# Designing a minibinder against a DUF6301 family protein

The site on this DUF6301 family protein from Actinomycetes poses a mixed chemical problem. Built largely from loops, it sets a run of positively charged side chains beside an exposed hydrophobic patch, and a binder has to accommodate both. Every structure and effect described here rests on a computed assessment of the interface, not on measurement.

Target sequence: MAEFRIVTEDELRPVLGTLNSMDWPVPFDMVPELFQQLGWEKQRRKGGKTSFPISFPIVSVGDLQGELSRVEFRVSDTLPGASVENEGVVERAFPEAVRVVSSCLGVEPTDTPWVDPGVQWNLDGGRQINLIQGEKTIELLYWSKRLADIERYERSRGVDPAHDLDDRE

Starting minibinder, 74 residues: SMSLEELAEVLKEILVAELIEEGERRGENFSLENIIDVAEEFVEIFDPNDIAANIPDAVAFLMGELEDIEEEEN

Backbone model:
């Protein structure tokens, strides 16, 4: 019987521990070493495959001004499509994902993501974690201070995220 | 029945076709060599059954890889 799986604390803690212990800002050319340390399989520049035992363990990375700006990965199975039923499965599982991440970090979330449903942690030093309640999966977005500060600025100005985030209002 | 290796080859062909179509839809001019390369690499690292269930997500990821490759070449 296949159930909607969420990564365990034992699976997630080494990943968040490694990311938290890095010397931020991290040069983007350190990504191959990061993947090797985590046991992740790198495809090219944009990411690859995590070692999580979930149904589609894809990970994405990004750079900003030569720095690693984001590491974004799924922390649950991915359902085969977006539907009201599948959104319900994700919604019901989301509280457990929050508990797992909170346990790994040792702190509760204090905020919410700007655009998508979910919860947010603001880490010491200005980095940010968003746990996103998606339509068919749950994602963890680990952002550098530089990327997070850009979003904090846009959000503080009242920019409408339903329009182009490059717009200034 | 189809072996995992046979499924991976079919999925590579599907991903190549989807990437060509999506590139045309976006007005991108990705080289066929790069499209084949990223699709081949993808089917080598992900489980074929997971790919089969997640074609749109795989295409979205690979479009990001192709866009990055094009930026570096220009």
């Amino acid at each position: 019987m296949a159930e909607f799986r969420i990564v365990t604390e034992d699976e997630l803690r080494p990943v968040l521990g490694t990311l938290n212990s890095m010397d931020w800002p991290v040069p983007f050319d350190m990504v191959p070493e990061l993947f090797q340390q985590l046991g992740w399989e790198k495809q090219r520049r944009k990411g690859g495959k995590t070692s999580f035992p979930i149904s589609f363990p894809i990970v994405s990375v990004g750079d900003l001004q030569g720095e690693l700006s984001r590491v974004e990965f799924r922390v649950s199975d991915t359902l085969p499509g977006a539907s009201v039923e599948n959104e319900g499965v994700v919604e019901r599982a989301f509280p457990e994902a929050v508990r797992v991440v909170s346990s790994c970090l040792g702190v509760e979330p204090t905020d919410t993501p700007w655009v998508d449903p979910g919860v947010q942690w603001n880490l010491d030093g200005g980095r940010q974690i968003n746990l996103i309640q998606g339509e068919k999966t749950i994602e963890l977005l680990y952002w550098s201070k530089r990327l997070a500060d850009i979003e904090r600025y846009e959000r503080s100005r009242g920019v409408d995220p339903a329009h182009d985030l490059d717009d200034r209002e | 029945s189809m072996s995992l290796e046979e499924l991976a080859e079919v999925l590579k062909e599907i991903l190549v076709a989807e990437l060509i179509e999506e590139g045309e839809r976006r007005g991108e001019n990705f080289s066929l060599e790069n499209i084949i390369d990223v699709a081949e690499e993808f089917v080598e690292i992900f489980d074929p059954n997971d790919i089969a269930a997640n074609i749109p997500d795989a295409v979205a990821f690979l479009m990001g890889e192709l866009e990055d490759i094009e930026e570096e070449e220009n």

The target's basic loop includes R44, R45 and K46, and its hydrophobic patch comprises F56, P57 and I58. The starting binder meets them mainly through helices 2 to 4 and their connecting loops. Each candidate is made from, and compared with, the parent sequence, meaning the best design so far.

## 1. F46L/E65S

What happens when the binder takes F46L in the loop after helix 2 and E65S in helix 4?

The pair is computed to be unfavorable and is not kept. Leucine retains target K49, F56 and P57 but misses G48 and I58. Serine only grazes target R44, losing glutamate's hydrogen bonds to the R45 and K46 backbone. Both smaller side chains reach less of the target, so either could be responsible.

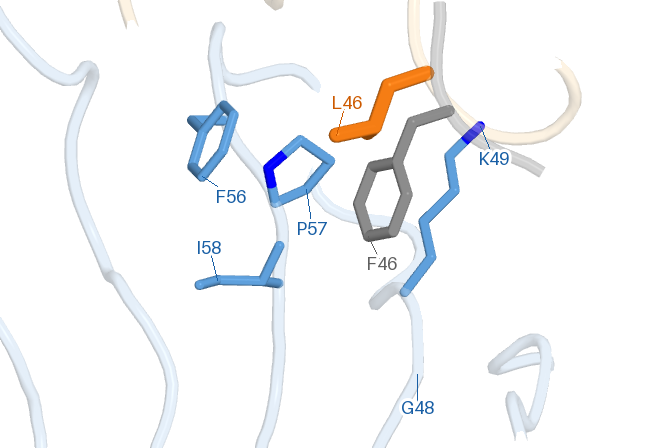
F46L near target G48, K49, F56, P57 and I58, with the old side chain gray, the new one orange and target residues blue. These views use one predicted model apiece and draw its polar contacts as dashes; a bond that most other predictions lack is treated as absent in the text.

## 2. F42H

How does F42H, in helix 2, fare?

This replacement is computed to be unfavorable, so the parent sequence stands. Phenylalanine lies against target F56 and I58, whereas the more polar histidine only brushes Q43 and F56. In this candidate, hydrophobic contact seems to be surrendered for little in return.

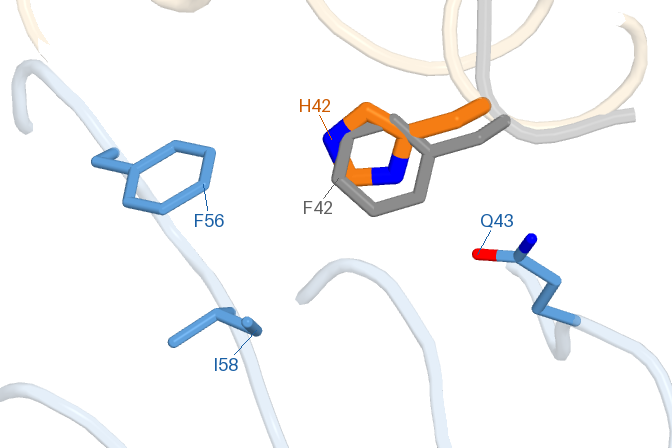
F42H beside target Q43, F56 and I58.

## 3. N54H

What does N54H do in the loop before helix 4?

It is computed to be strongly unfavorable and is dropped. Asparagine rests against target F56, but with histidine no reliable complex is predicted. The ring may be too bulky here, though there are no new contacts to confirm that.

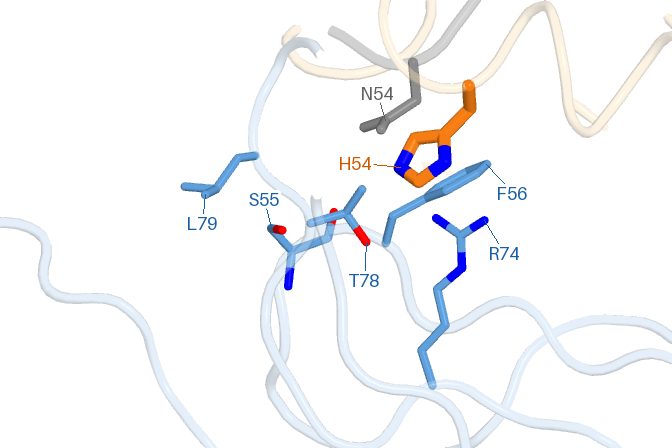
N54H overlaid on the parent's pose, with target S55, F56, R74, T78 and L79.

## 4. D50T

What is the effect of D50T in helix 3?

The effect is computed to be unfavorable, and aspartate stays. It touches target S55 and F56, while threonine keeps only F56. The lost contact may matter, as may the loss of negative charge near a basic site.

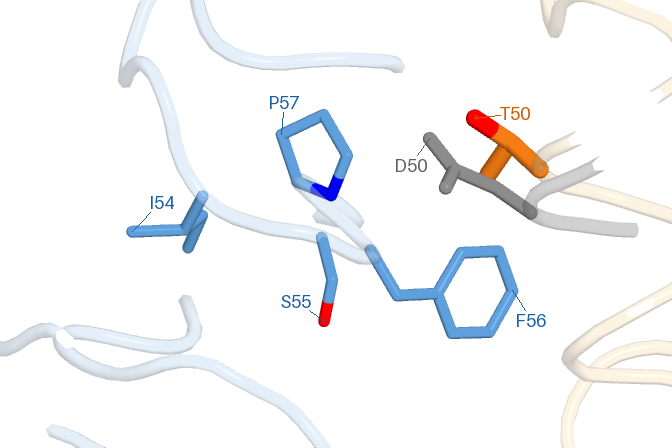
D50T with target I54, S55, F56 and P57.

## 5. F42H/E72Q

What if F42H comes with E72Q, near the end of helix 4?

Together they are computed to be favorable, and this candidate becomes the parent sequence. Binder H42 now hydrogen bonds to target Q43, in place of phenylalanine's contacts with F56 and I58. Binder Q72 stays against target R45 without the salt bridge, and binder E65 loses its hydrogen bonds to the target backbone.

Only E72Q separates this candidate from candidate 2, so it helps when histidine is present, perhaps by letting the interface settle differently. Its effect alone is untested.

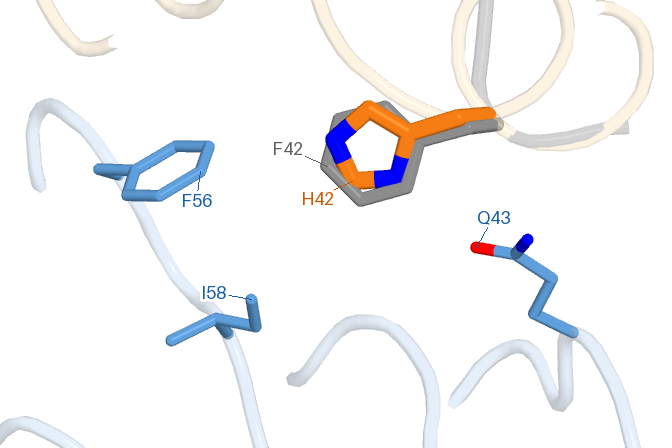
F42H with target Q43, F56 and I58.

## 6. E70Q

How does E70Q, also in helix 4, compare?

It is computed to be about neutral and is not carried forward. Neither side chain makes lasting contact with the target, which probably explains why the charge matters little.

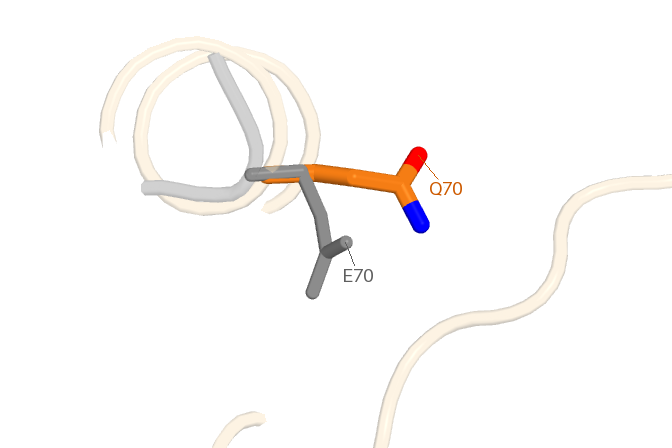
E70Q, with no target residue close enough to draw.

## 7. G64V

What follows from G64V in helix 4?

Valine is computed to be favorable and joins the parent sequence. Where glycine has no stable partner, valine leans on target K46, presumably along the lysine's hydrocarbon stem. Binder D50 and E65 also gain hydrogen bonds to the backbone of target F56 and K46, respectively. Replacing a flexible glycine may steady the helix as well.

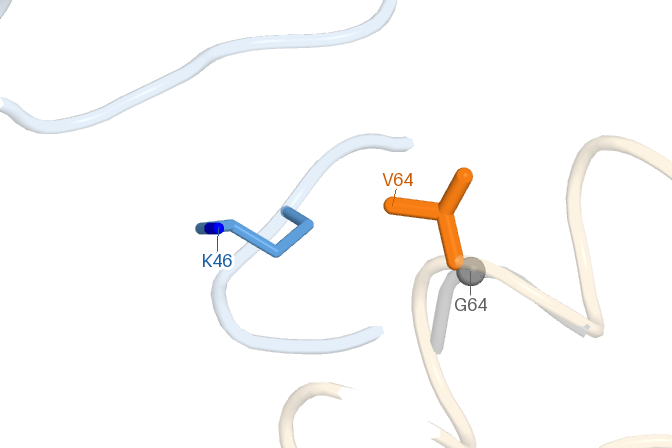
G64V beside target K46.

## 8. F46Y/D57N

How does the binder respond to F46Y in the loop with D57N in helix 4?

This candidate is computed to be strongly unfavorable and is set aside. Its placement on the target is uncertain. In the parent, binder F46 covers the hydrophobic patch and binder D57 forms salt bridges with target R74 and K136. The added hydroxyl, the lost charge or both could be the cause.

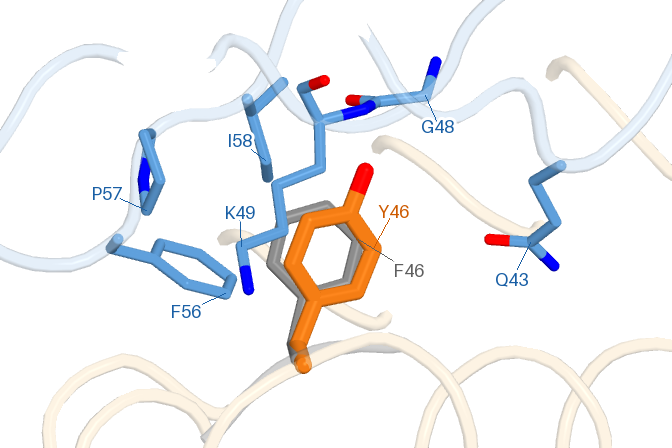
F46Y overlaid on the parent's pose, with target Q43, G48, K49, F56, P57 and I58.

## 9. I45N/F61Y

What comes of I45N in helix 2 with F61Y in helix 4?

The combination is computed to be strongly unfavorable, and neither replacement is kept. Asparagine preserves the backbone hydrogen bond to target K49 but loses isoleucine's packing against target E41, Q43 and K49. Tyrosine adds hydrogen bonds to target Q43 and the G48 backbone, while binder V38 and H42 lose theirs to Q43. The new polar contacts apparently fail to repay what is lost.

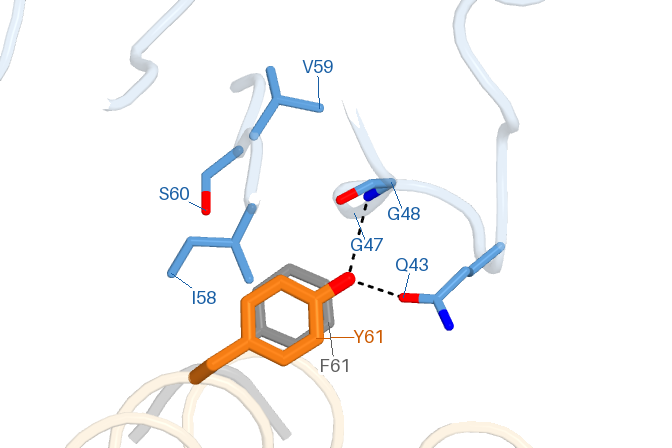
F61Y among target Q43, G47, G48, I58, V59 and S60.

## 10. V38M/F46I

How do V38M in helix 2 and F46I in the loop fare?

They are computed to be strongly unfavorable and are discarded. No dependable binding arrangement emerges. Binder V38 hydrogen bonds to target Q43 through its backbone, and a longer methionine might disturb that approach. Equally, branched isoleucine may not cover the hydrophobic patch as phenylalanine does.

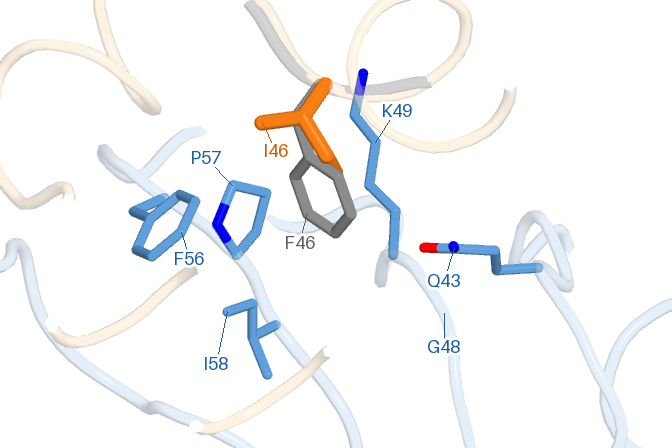
F46I overlaid on the parent's pose, with target Q43, G48, K49, F56, P57 and I58.

## 11. H42V/D68E

What results from H42V in helix 2 and D68E in helix 4?

The result is computed to be strongly unfavorable, leaving the parent sequence unchanged. Valine cannot make histidine's hydrogen bond to target Q43. Glutamate keeps the salt bridge to target K46 but loses the one to R45, and binder V64 slips off K46. Keeping a charge need not keep its contacts, although either replacement could account for the decline.

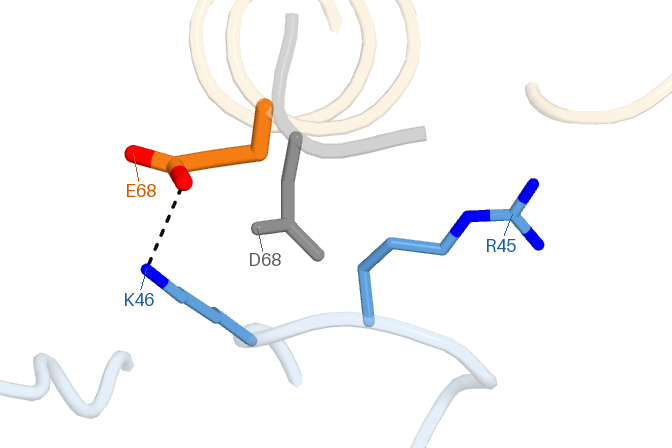
D68E with target R45 and K46.

## 12. M2L

What does M2L do at the binder's amino terminus?

It is computed to make essentially no difference, so methionine remains. Neither residue engages the target consistently, which suggests the position lies outside the interface.

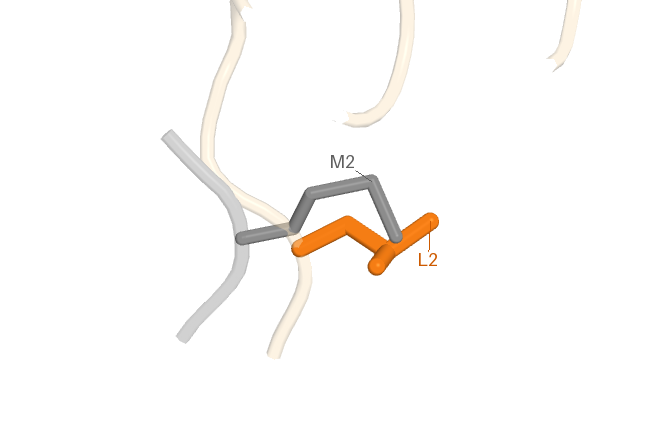
M2L, with no target residue near enough to show.

## 13. F46E/V64E

What happens with F46E in the loop and V64E in helix 4?

The added glutamates are computed to be strongly unfavorable and are not adopted. The complex can no longer be modelled with confidence. In the parent, binder F46 meets the hydrophobic patch and binder V64 meets target K46. Extra negative charge probably cannot substitute for this packing, even at a basic site.

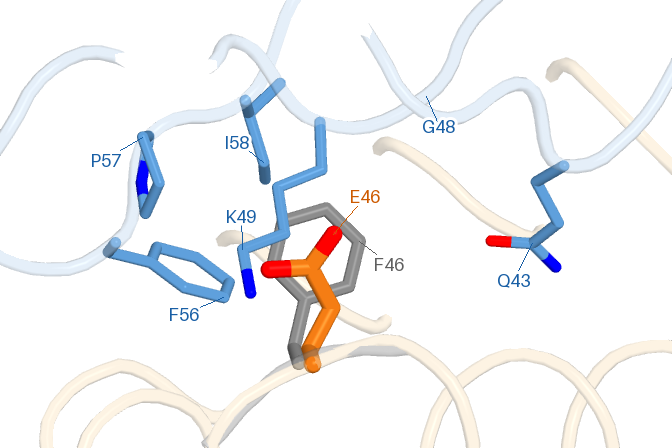
F46E overlaid on the parent's pose, with target Q43, G48, K49, F56, P57 and I58.

## 14. H42R/D50G

How does H42R in helix 2 combine with D50G in helix 3?

This pairing is computed to be strongly unfavorable and goes no further. With no trustworthy pose, only the parent offers clues. Arginine puts positive charge near the basic loop, where histidine bonds to target Q43. Glycine removes the side chain that meets target S55 and F56, and may loosen the helix.

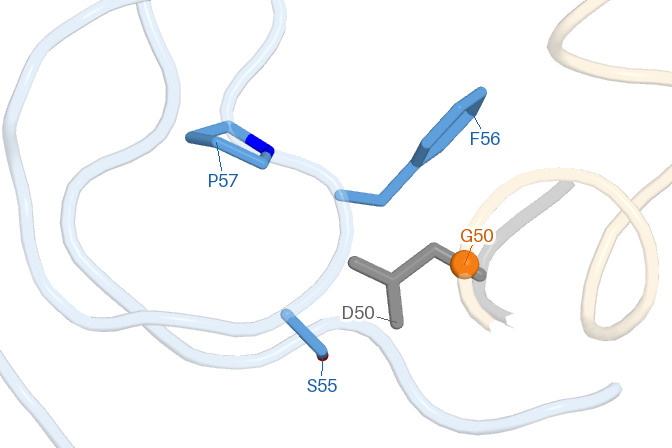
D50G overlaid on the parent's pose, with target S55, F56 and P57.

## 15. E41R/D68W

What about binder E41R in helix 2 with D68W in helix 4?

These replacements are computed to be strongly unfavorable, and both acids stay. The prediction finds no convincing complex. In the parent, binder E41 forms a salt bridge with target R44, and binder D68 does so with target R45 and K46. Reversing one charge and swapping the other for a bulky ring likely spoils this match.

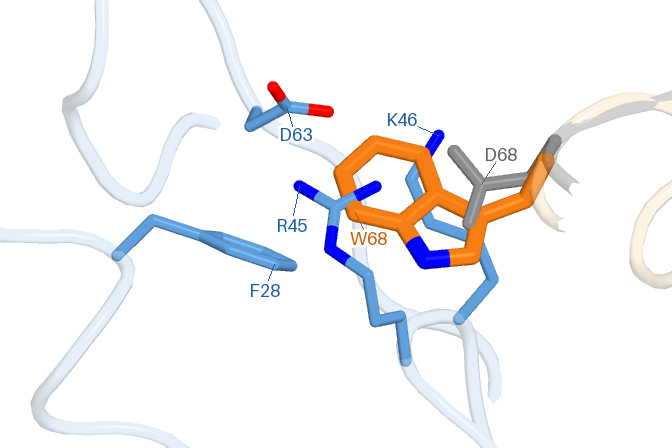
D68W overlaid on the parent's pose, with target F28, R45, K46 and D63.

## 16. F46L/D50G

What is the outcome when F46L accompanies D50G?

It is computed to be strongly unfavorable, and the parent sequence is retained. Leucine holds target K49 and P57 but lets go of G48, F56 and I58. Glycine only skims target S55 and F56, without aspartate's hydrogen bond. Together they seem to leave the hydrophobic patch poorly covered, and binder V64 and E65 also lose packing against target K46.

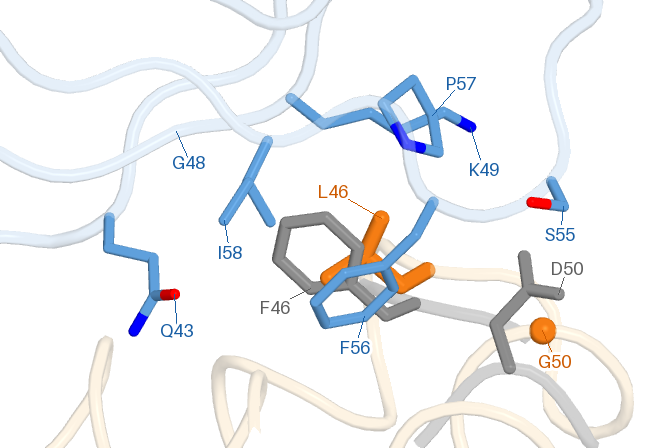
F46L/D50G with target Q43, G48, K49, S55, F56, P57 and I58.

## 17. D50H/Q72F

How does a candidate with D50H in helix 3 and Q72F in helix 4 fare?

Computed to be strongly unfavorable, it is left behind. It has no well-defined position on the target, so the cause is unclear. Histidine may not reproduce aspartate's hydrogen bond to the target F56 backbone, and phenylalanine may fit beside target R45 less well than glutamine.

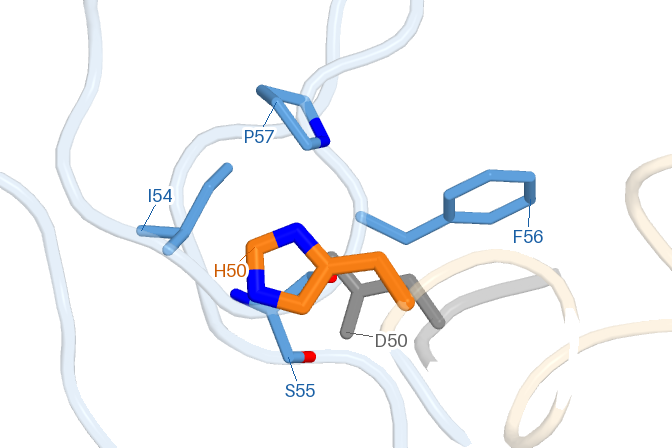
D50H overlaid on the parent's pose, with target I54, S55, F56 and P57.

## 18. E33Q/A58S

What do E33Q in helix 2 and A58S in helix 4 do?

The pair is computed to be favorable, and both are carried forward. Their own contacts do not explain why: binder position 33 has no lasting partner, and position 58 only grazes target F56, before and after. Elsewhere, binder I51 gains contact with target F56, and binder N54 gains hydrogen bonds to the backbone of target L79 and G81. The benefit may be indirect and cannot be assigned to either replacement.

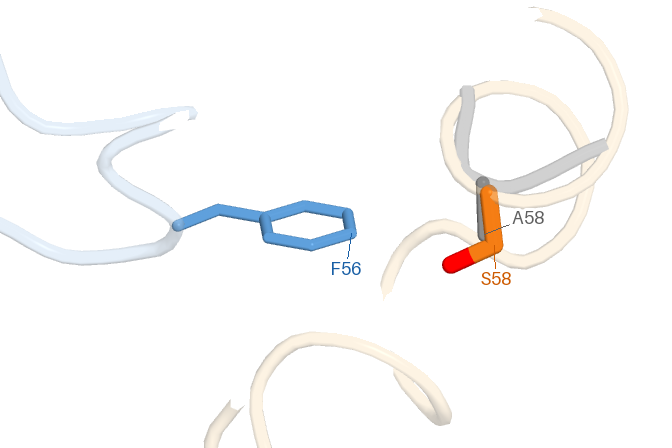
A58S beside target F56.

## The resulting design

Candidate 18 is the best overall, carrying E33Q/F42H/A58S/G64V/E72Q. It is computed to be far more favorable than the starting binder, and its interface is predicted with confidence.

Final sequence: SMSLEELAEVLKEILVAELIEEGERRGENFSLQNIIDVAEEHVEIFDPNDIAANIPDSVAFLMVELEDIEEQEN

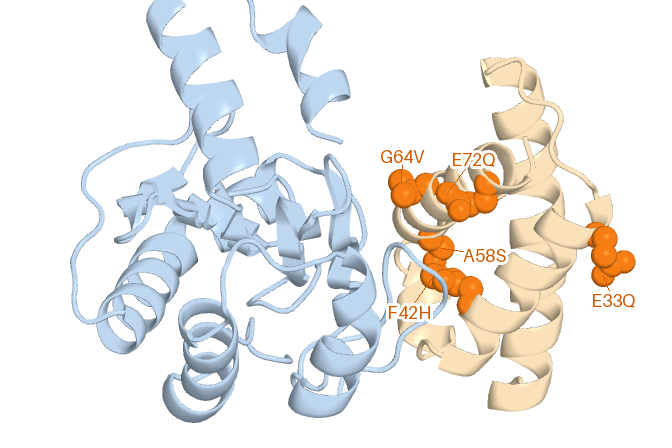
The whole final complex, with the target pale blue, the binder pale orange and side chains that differ from the start as orange spheres.

## What this target wants from a binder

Around the target's hydrophobic patch, the predictions favor nonpolar rings bordered by compact polar residues. Binder F46 spans the patch, binder F61 meets target I58, and binder I45 adds aliphatic packing nearby. Binder D50 and N54 touch target F56 while hydrogen bonding to the target backbone, and each has a single-replacement test in its support.

Opposite the positive charges, the favored designs keep well-placed acids. Binder E41 pairs with target R44, binder D57 with target R74 and K136, and binder D68 with target R45 and K46, while binder E65 bonds to the basic loop's backbone. The predictions also favor valine over glycine at binder position 64, H42 together with a neutral Q72, and Q33 together with S58.

The predictions argue against histidine at binder position 54 and threonine at 50. They also disfavor every candidate that replaces binder F46, makes I45 and F61 more polar, or alters E41, D57, E65 or D68, although those replacements all come in pairs and their individual costs remain uncertain.